Biochemist: How does a nanobody cover a site where greasy side chains lie between acidic and basic ones? It has to bury the first kind without stranding the charges. The target is a bacterial RelE/ParE family toxin from a type II toxin-antitoxin system.

The target sequence: MAYSVRIKRSAVKALGRIPKHDRVRIVDAIDGLAEHPHAGSSLKGGLRGLRRLRVGVYRVVYEVQDAALVILVVRVAHRGTVYRY

The starting nanobody: QLQLVESGGGLVQAGGSLRLSCTASGFAIIMGWFRQGPGKEREFVASIKTNRGTTNYADSVKGRFTISRDNAKNTLYLQMNSLKSEDTAVYYCAASNSWYRGGVITPSSFDYWGKGTRVTVSS

Structure prediction before any mutation:
Amino acid sequence: MAYSVRIKRSAVKALGRIPKHDRVRIVDAIDGLAEHPHAGSSLKGGLRGLRRLRVGVYRVVYEVQDAALVILVVRVAHRGTVYRY
Amino acid sequence: QLQLVESGGGLVQAGGSLRLSCTASGFAIIMGWFRQGPGKEREFVASIKTNRGTTNYADSVKGRFTISRDNAKNTLYLQMNSLKSEDTAVYYCAASNSWYRGGVITPSSFDYWGKGTRVTVSS
């Protein structure tokens, strides 16, 4: 049915540093993953098993845990830094 | 390592009002209030999603309690009106990195907790 959303603490802290108007759009996009878990693109290589959702200049990296019905957001960052942290 | 500090508890007569405050040391997606009465389990009171201000209330407090947040001060409030003796409890501020669509809000849904502030409602 619907997925629950869980956000890793490091990603929550990153959201807190993002200007409010961008943060609102990012959190809305994350919330939408509960209805559309595969909306983001699959990632490859060392990030295999994760997905990426684009929100303006920001990227949301997340995992879909189908057995548990959980969306785990592991990272939120600017497109230029998302893979460095 | 989010720190939450409650204040504003005290003794108040039935029918009275009280406002609780909670100062957070950092950003949280969802903040809320729980309470624990004598000999009872900790129960949900109210929550707020910090980005849009969406609120949720336990049925027992709807229409009497109002949760709100001051984004500039990173402070959560609970305005409690029309207080009843049944509202006597230790009130806890809590924060969560997750939320459930349509699910029951329980203490296990929250990751961070304050030490609590006591509210006593006398007859």

Structural biologist: Every structure and binding change here is a computed prediction rather than a measurement. Numbering is sequential along each chain, not an antibody scheme. At the start, binder Asn97 and Trp99 pair backbones with a target strand at Ile7 and Val5. Binder Phe27 and Ile29 lie near target Val12, while the binder's Lys49, Arg52 and Arg101 face an acidic helix.

Biochemist: Does arginine in place of the binder's Tyr100 raise, lower or preserve binding?

Structural biologist: It raises predicted binding greatly, and this becomes the working design, against which the next variant is judged. Either side chain rests against target Ser4. Binder Arg101 settles onto target Asp31 and binder Asn51 leaves target Val27, but these shifts hardly explain so large a gain.

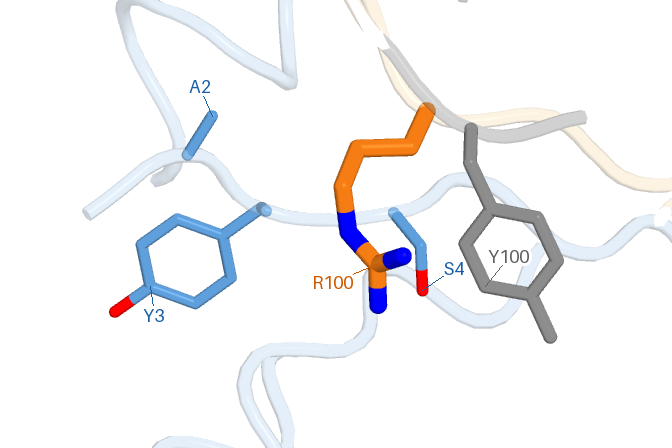
Arginine (orange) in place of Tyr100 (gray), with target Ala2, Tyr3 and Ser4 in blue. Each close-up shows one of several predicted models, with close polar atoms joined by dashes; a bond that most other predictions lack is treated as absent in the text.

Biochemist: What happens with phenylalanine in place of Ile29 and asparagine in place of Arg101?

Structural biologist: Binding is predicted to deteriorate sharply. Phe29 trades target Val12 for Leu15 and Val27, while binder Phe27 loses target Val12 and Gly16. Asn101 gives up arginine's salt bridges to target Asp31 and Glu35. Either substitution could be costly, and neither is kept.

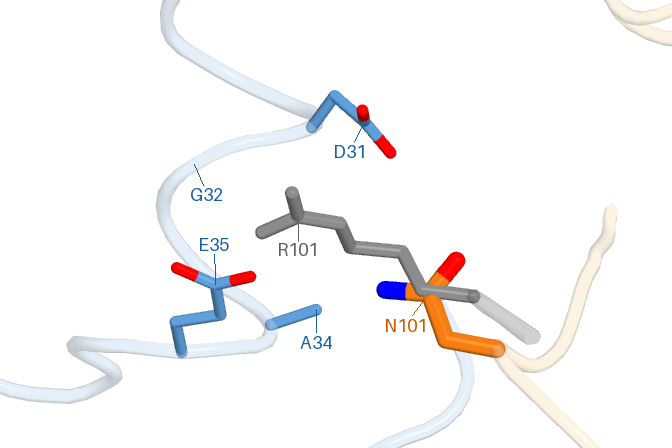
Asparagine in place of Arg101, with target Asp31, Ala34 and Glu35.

Biochemist: True or false: arginine in place of Phe27, with serine in place of Arg101, would cost some binding.

Structural biologist: True, the predicted loss is large. No reliable pose emerges, so the new contacts are unknown. The variant removes both the ring lying against target Val12, Gly16 and Arg23 and the charge that pairs with target Asp31 and Glu35.

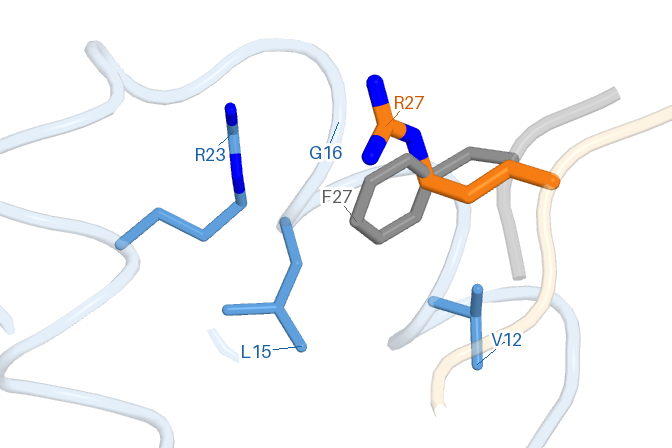
Arginine in place of Phe27, with target Val12, Leu15, Gly16 and Arg23.

Biochemist: Arginine in place of both Ile29 and Asn97 would impair recognition. True?

Structural biologist: True, predicted recognition is severely impaired, and the binder cannot be placed with confidence. Both original residues contact target Ile7 and Val12. Long, charged side chains may suit that nonpolar patch poorly, especially with target Arg9 nearby.

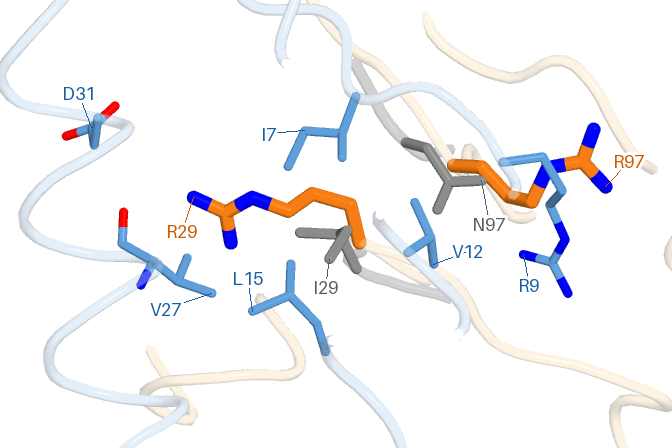
Arginine in place of Asn97 and Ile29, laid onto the earlier design's pose, with target Ile7, Arg9, Val12 and Val27.

Biochemist: Does methionine in place of Lys49, with aspartate in place of Tyr112, raise, lower or preserve binding?

Structural biologist: It raises predicted binding, and both substitutions join the working design. Met49 surrenders lysine's salt bridge to target Asp31 and only grazes target Val27. Asp112, however, forms a salt bridge with target Arg9, where tyrosine has no steady partner. The new pairing plausibly helps, though this variant cannot apportion the credit.

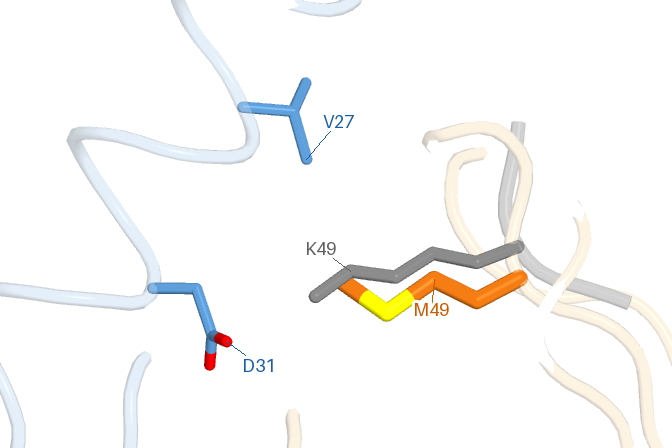
Methionine in place of Lys49, with target Val27 and Asp31.

Biochemist: What happens with asparagine in place of Arg52 and histidine in place of Trp99?

Structural biologist: Modelled binding deteriorates sharply. Asn52 loses the salt bridge to target Asp28. His99 keeps tryptophan's hydrogen bonds to target Val5 and Asp31, but not its packing against Val5, Ile7 and Ile30. The smaller ring seems to do the polar job while leaving that greasy surface uncovered.

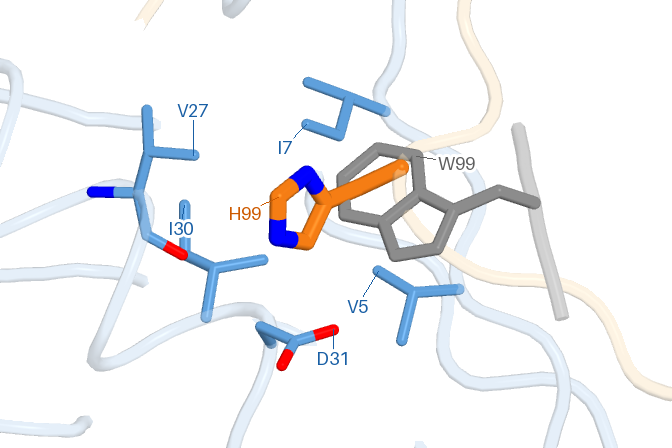
Histidine in place of Trp99, the old binder laid onto the new pose, with target Val5, Ile7, Ile30 and Asp31.

Biochemist: True or false: tyrosine in place of Arg101 would cost some binding.

Structural biologist: True, much of the predicted binding is lost. Tyrosine hydrogen-bonds to target Asp31 and leans on Ala34, but cannot replace the salt bridges to Asp31 and Glu35. As the only substitution, it suggests that this acidic patch prefers a positive charge to a neutral donor.

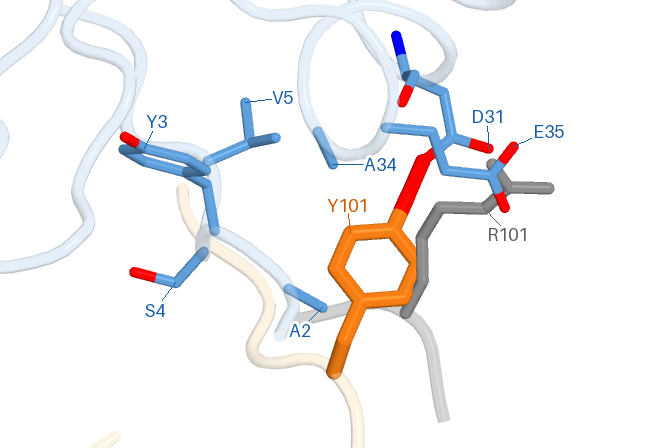
Tyrosine in place of Arg101, with target Asp31, Ala34 and Glu35.

Biochemist: Alanine in place of Ser96, with leucine in place of Asn97, would impair recognition. True?

Structural biologist: Not true; recognition is predicted to improve, and the working design takes both. Position 96 has no steady target contact either way. Leu97 keeps the backbone hydrogen bond to target Ile7 and shifts its packing from Val12 to Arg6 and Arg9. Arginine has a hydrocarbon stem, which may make leucine a comfortable neighbor.

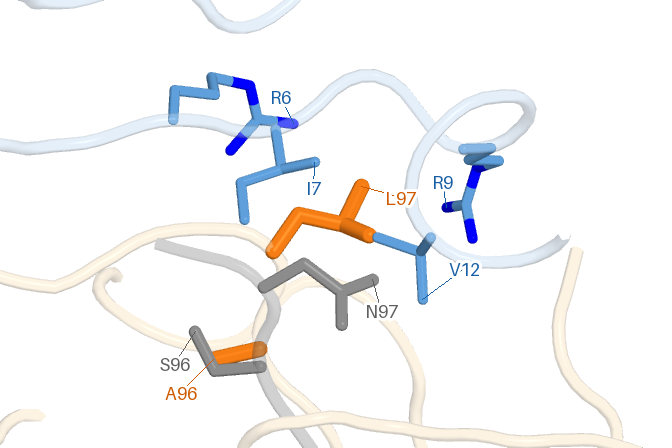
Leucine in place of Asn97 and alanine in place of Ser96, with target Arg6, Ile7, Arg9 and Val12.

Biochemist: Does methionine in place of Trp99 raise, lower or preserve binding?

Structural biologist: It lowers computed binding. Methionine retains the backbone pairing and still touches target Ile7, Ile30 and Asp31, but loses the packing against Val5 and the hydrogen bond to Asp31. Tryptophan probably fits because it combines a broad nonpolar face with an NH donor.

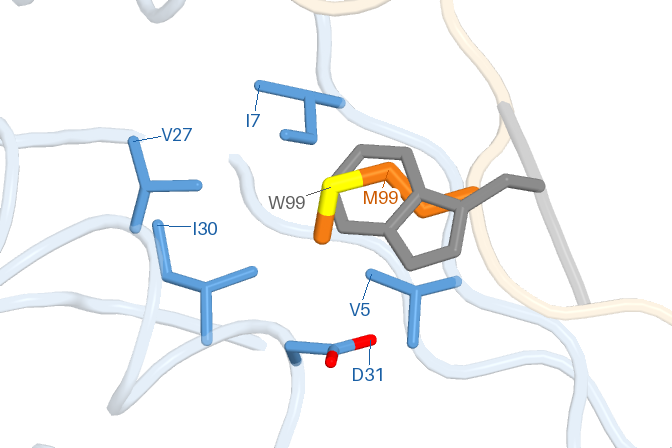
Methionine in place of Trp99, with target Val5, Ile7, Ile30 and Asp31.

Biochemist: What happens with phenylalanine in place of Arg52 and tyrosine in place of Asp111?

Structural biologist: Binding is expected to deteriorate. Phe52 lies against target Val27 and Asp28 without arginine's salt bridge to Asp28. Tyr111 loses aspartate's bridge to target Arg6 and merely brushes Arg9. The rings apparently fail to repay the lost charge pairing.

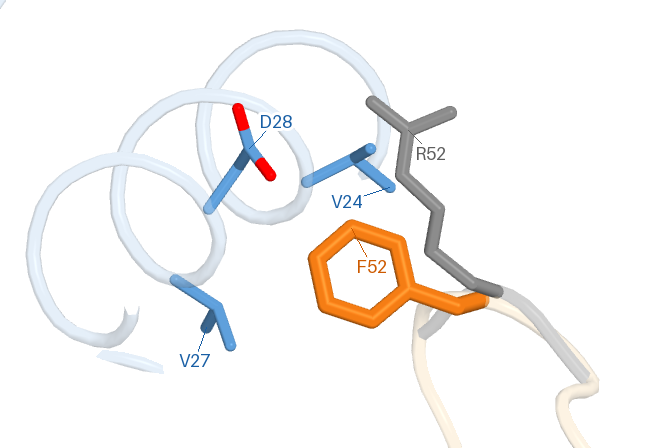
Phenylalanine in place of Arg52, with target Val24, Val27 and Asp28.

Biochemist: True or false: threonine in place of Ile29, with serine in place of Arg100, would cost some binding.

Structural biologist: True, predicted binding falls steeply, with no dependable pose to inspect. In the working design, Ile29 only skims the target's nonpolar patch, while Arg100 rests on target Tyr3 and Ser4. Those contacts do not reveal which substitution matters more.

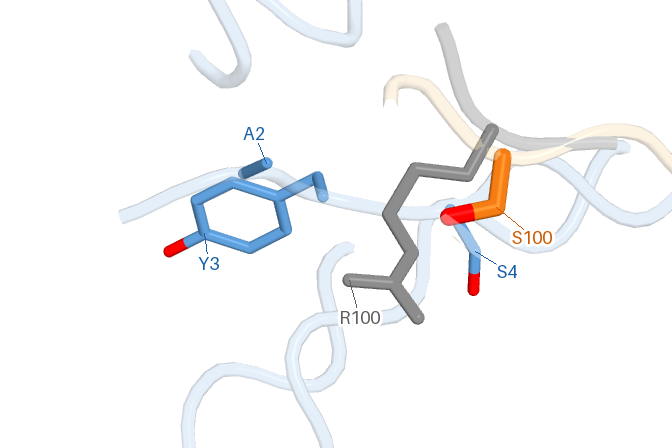
Serine in place of Arg100, with target Ala2, Tyr3 and Ser4.

Biochemist: Tyrosine in place of both Arg52 and Arg100 would impair recognition. True?

Structural biologist: True, modelled recognition is impaired. Tyr52 exchanges the salt bridge with target Asp28 for a hydrogen bond and packing. Tyr100 has no lasting contact, where arginine reaches target Tyr3 and Ser4. That agrees with the earlier preference for arginine at 100.

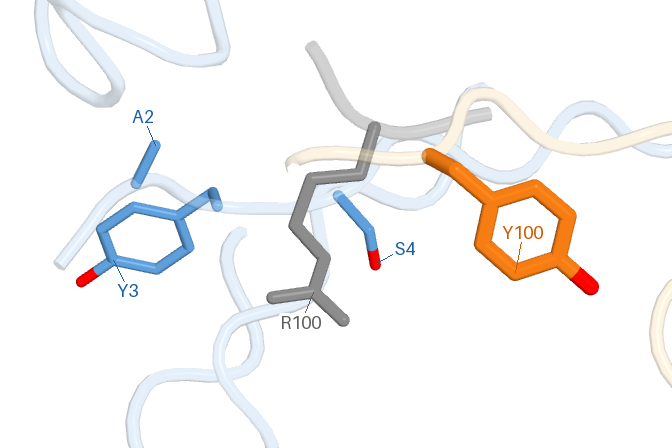
Tyrosine in place of Arg100, with target Ala2, Tyr3 and Ser4.

Biochemist: Does tyrosine in place of Asp112 raise, lower or preserve binding?

Structural biologist: It lowers predicted binding. The salt bridge to target Arg9 gives way to a glancing contact. Because binder Met49 stays, this reversal isolates position 112 and suggests that the acid contributes on its own.

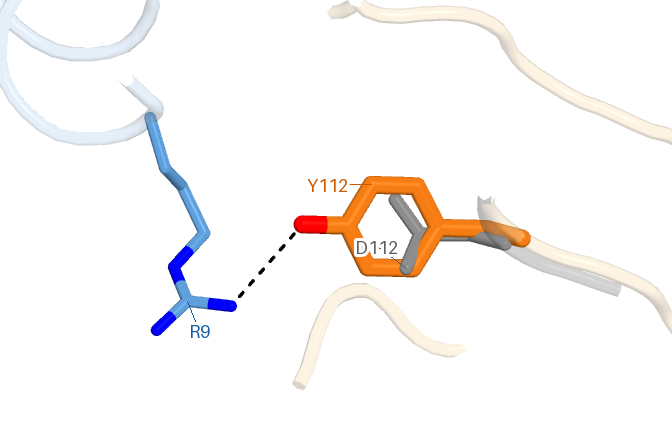
Tyrosine in place of Asp112, with target Arg9.

Biochemist: What happens with tyrosine in place of both Arg100 and Asp112?

Structural biologist: Computed binding deteriorates greatly, and the pose becomes uncertain. The binder gives up the arginine lying on target Tyr3 and Ser4, together with the acid paired to target Arg9. Tyrosine is also the poorer choice at each position separately.

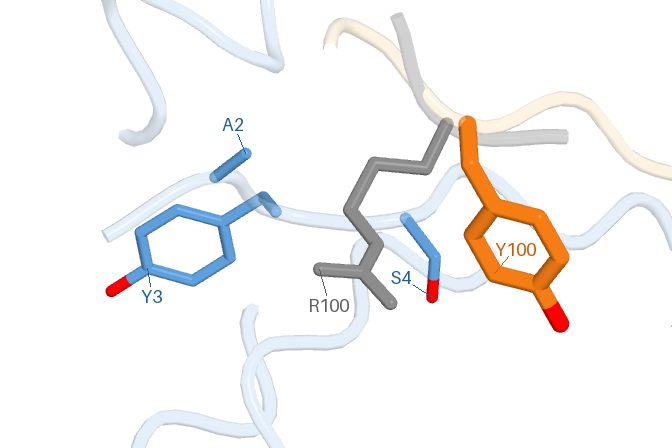
Tyrosine in place of Arg100, beside target Ala2, Tyr3 and Ser4.

Biochemist: True or false: glutamine in place of Leu97 would cost some binding.

Structural biologist: True, a loss is predicted. Glutamine behaves like the original asparagine, holding the backbone bond to target Ile7 and touching Val12 instead of Arg6 and Arg9. With binder Ala96 unchanged, this points to a benefit from leucine's nonpolar side chain.

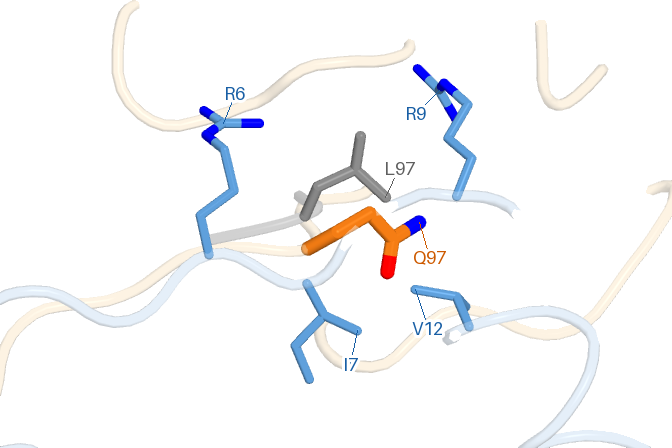
Glutamine in place of Leu97, with target Arg6, Ile7, Arg9 and Val12.

Biochemist: Glutamate in place of Phe27 would impair recognition. True?

Structural biologist: True, recognition is expected to suffer. The ring spans target Val12, Leu15, Gly16 and Arg23, whereas glutamate retains only Gly16 and forms no salt bridge with Arg23. This patch appears to reward nonpolar coverage despite the nearby charge.

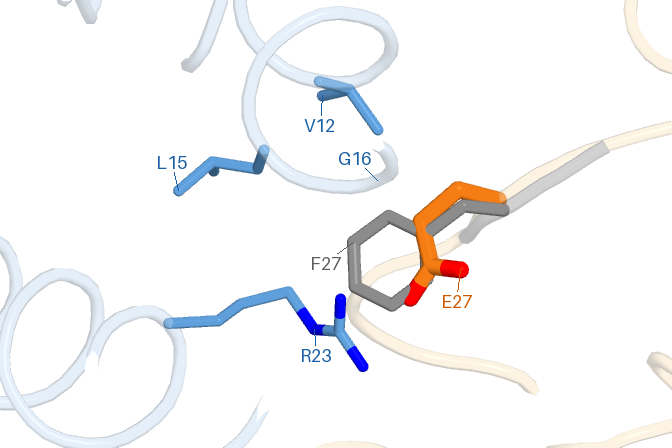
Glutamate in place of Phe27, with target Val12, Leu15, Gly16 and Arg23.

Biochemist: Does tyrosine in place of Ser98, with asparagine in place of Arg100, raise, lower or preserve binding?

Structural biologist: It lowers modelled binding. Tyr98 stays against target Arg6 and adds packing and a hydrogen bond at Ser4, but Asn100 loses target Tyr3. Binder Leu97 also slips off target Arg6. A new hydrogen bond need not offset losses around it.

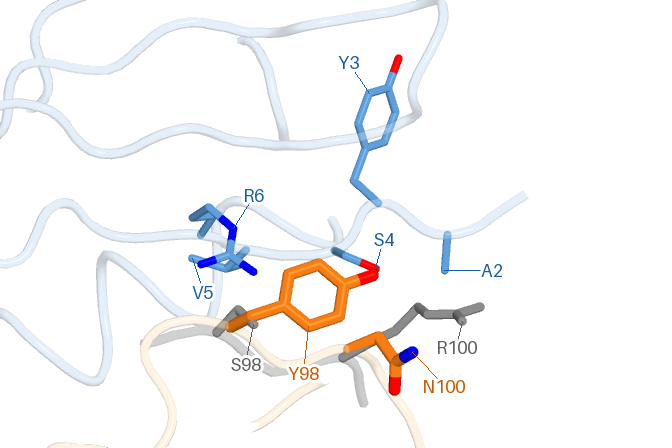
Tyrosine in place of Ser98 and asparagine in place of Arg100, with target Tyr3, Ser4 and Arg6.

Biochemist: What happens with serine in place of both Leu97 and Arg101?

Structural biologist: Binding is predicted to deteriorate. Ser97 adds a hydrogen bond to the backbone of target Ile7 but abandons Arg6 and Arg9. Ser101 hydrogen-bonds to target Glu35 and the Tyr3 backbone, losing the salt bridges to Asp31 and Glu35. These polar contacts seem to compensate only in part.

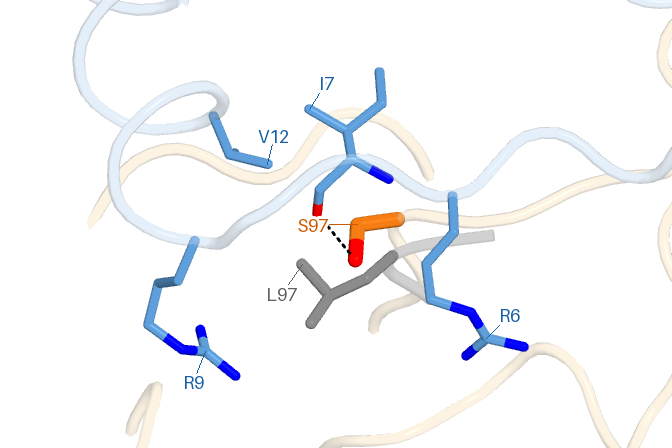
Serine in place of Leu97, with target Arg6, Ile7, Arg9 and Val12.

Biochemist: Which design is best overall?

Structural biologist: The working design carrying Met49, Ala96, Leu97, Arg100 and Asp112. Its predicted binding is far better than the starting nanobody's, and its interface is confidently modelled.

Its sequence: QLQLVESGGGLVQAGGSLRLSCTASGFAIIMGWFRQGPGKEREFVASIMTNRGTTNYADSVKGRFTISRDNAKNTLYLQMNSLKSEDTAVYYCAAALSWRRGGVITPSSFDDWGKGTRVTVSS

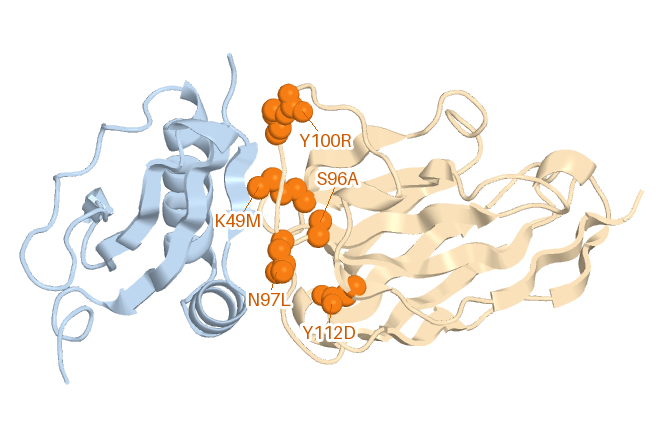
The final complex, target pale blue and binder pale orange, with side chains that differ from the start as orange spheres.

Biochemist: So what does this target want from a binder?

Structural biologist: The predictions favor a loop that pairs backbones with target Val5 and Ile7, with leucine at binder position 97 and tryptophan at 99, supplying both bulk and a donor for target Asp31. They favor binder Phe27 over the helical patch around target Val12 and Leu15.

Around that core, they favor matched charges: binder Arg101 for target Asp31 and Glu35, and binder Asp112 for target Arg9. Binder Arg52 and Asp111 pair with target Asp28 and Arg6 respectively, though neither is tested alone. Arginine is preferred at 100 for unclear reasons, and the separate worth of binder Met49 and Ala96 is unknown.

They disfavor neutralizing those charged positions, shrinking Trp99, or putting polar side chains at 27 and 97. Replacing binder Ile29 also looks risky, although every such variant carries another substitution.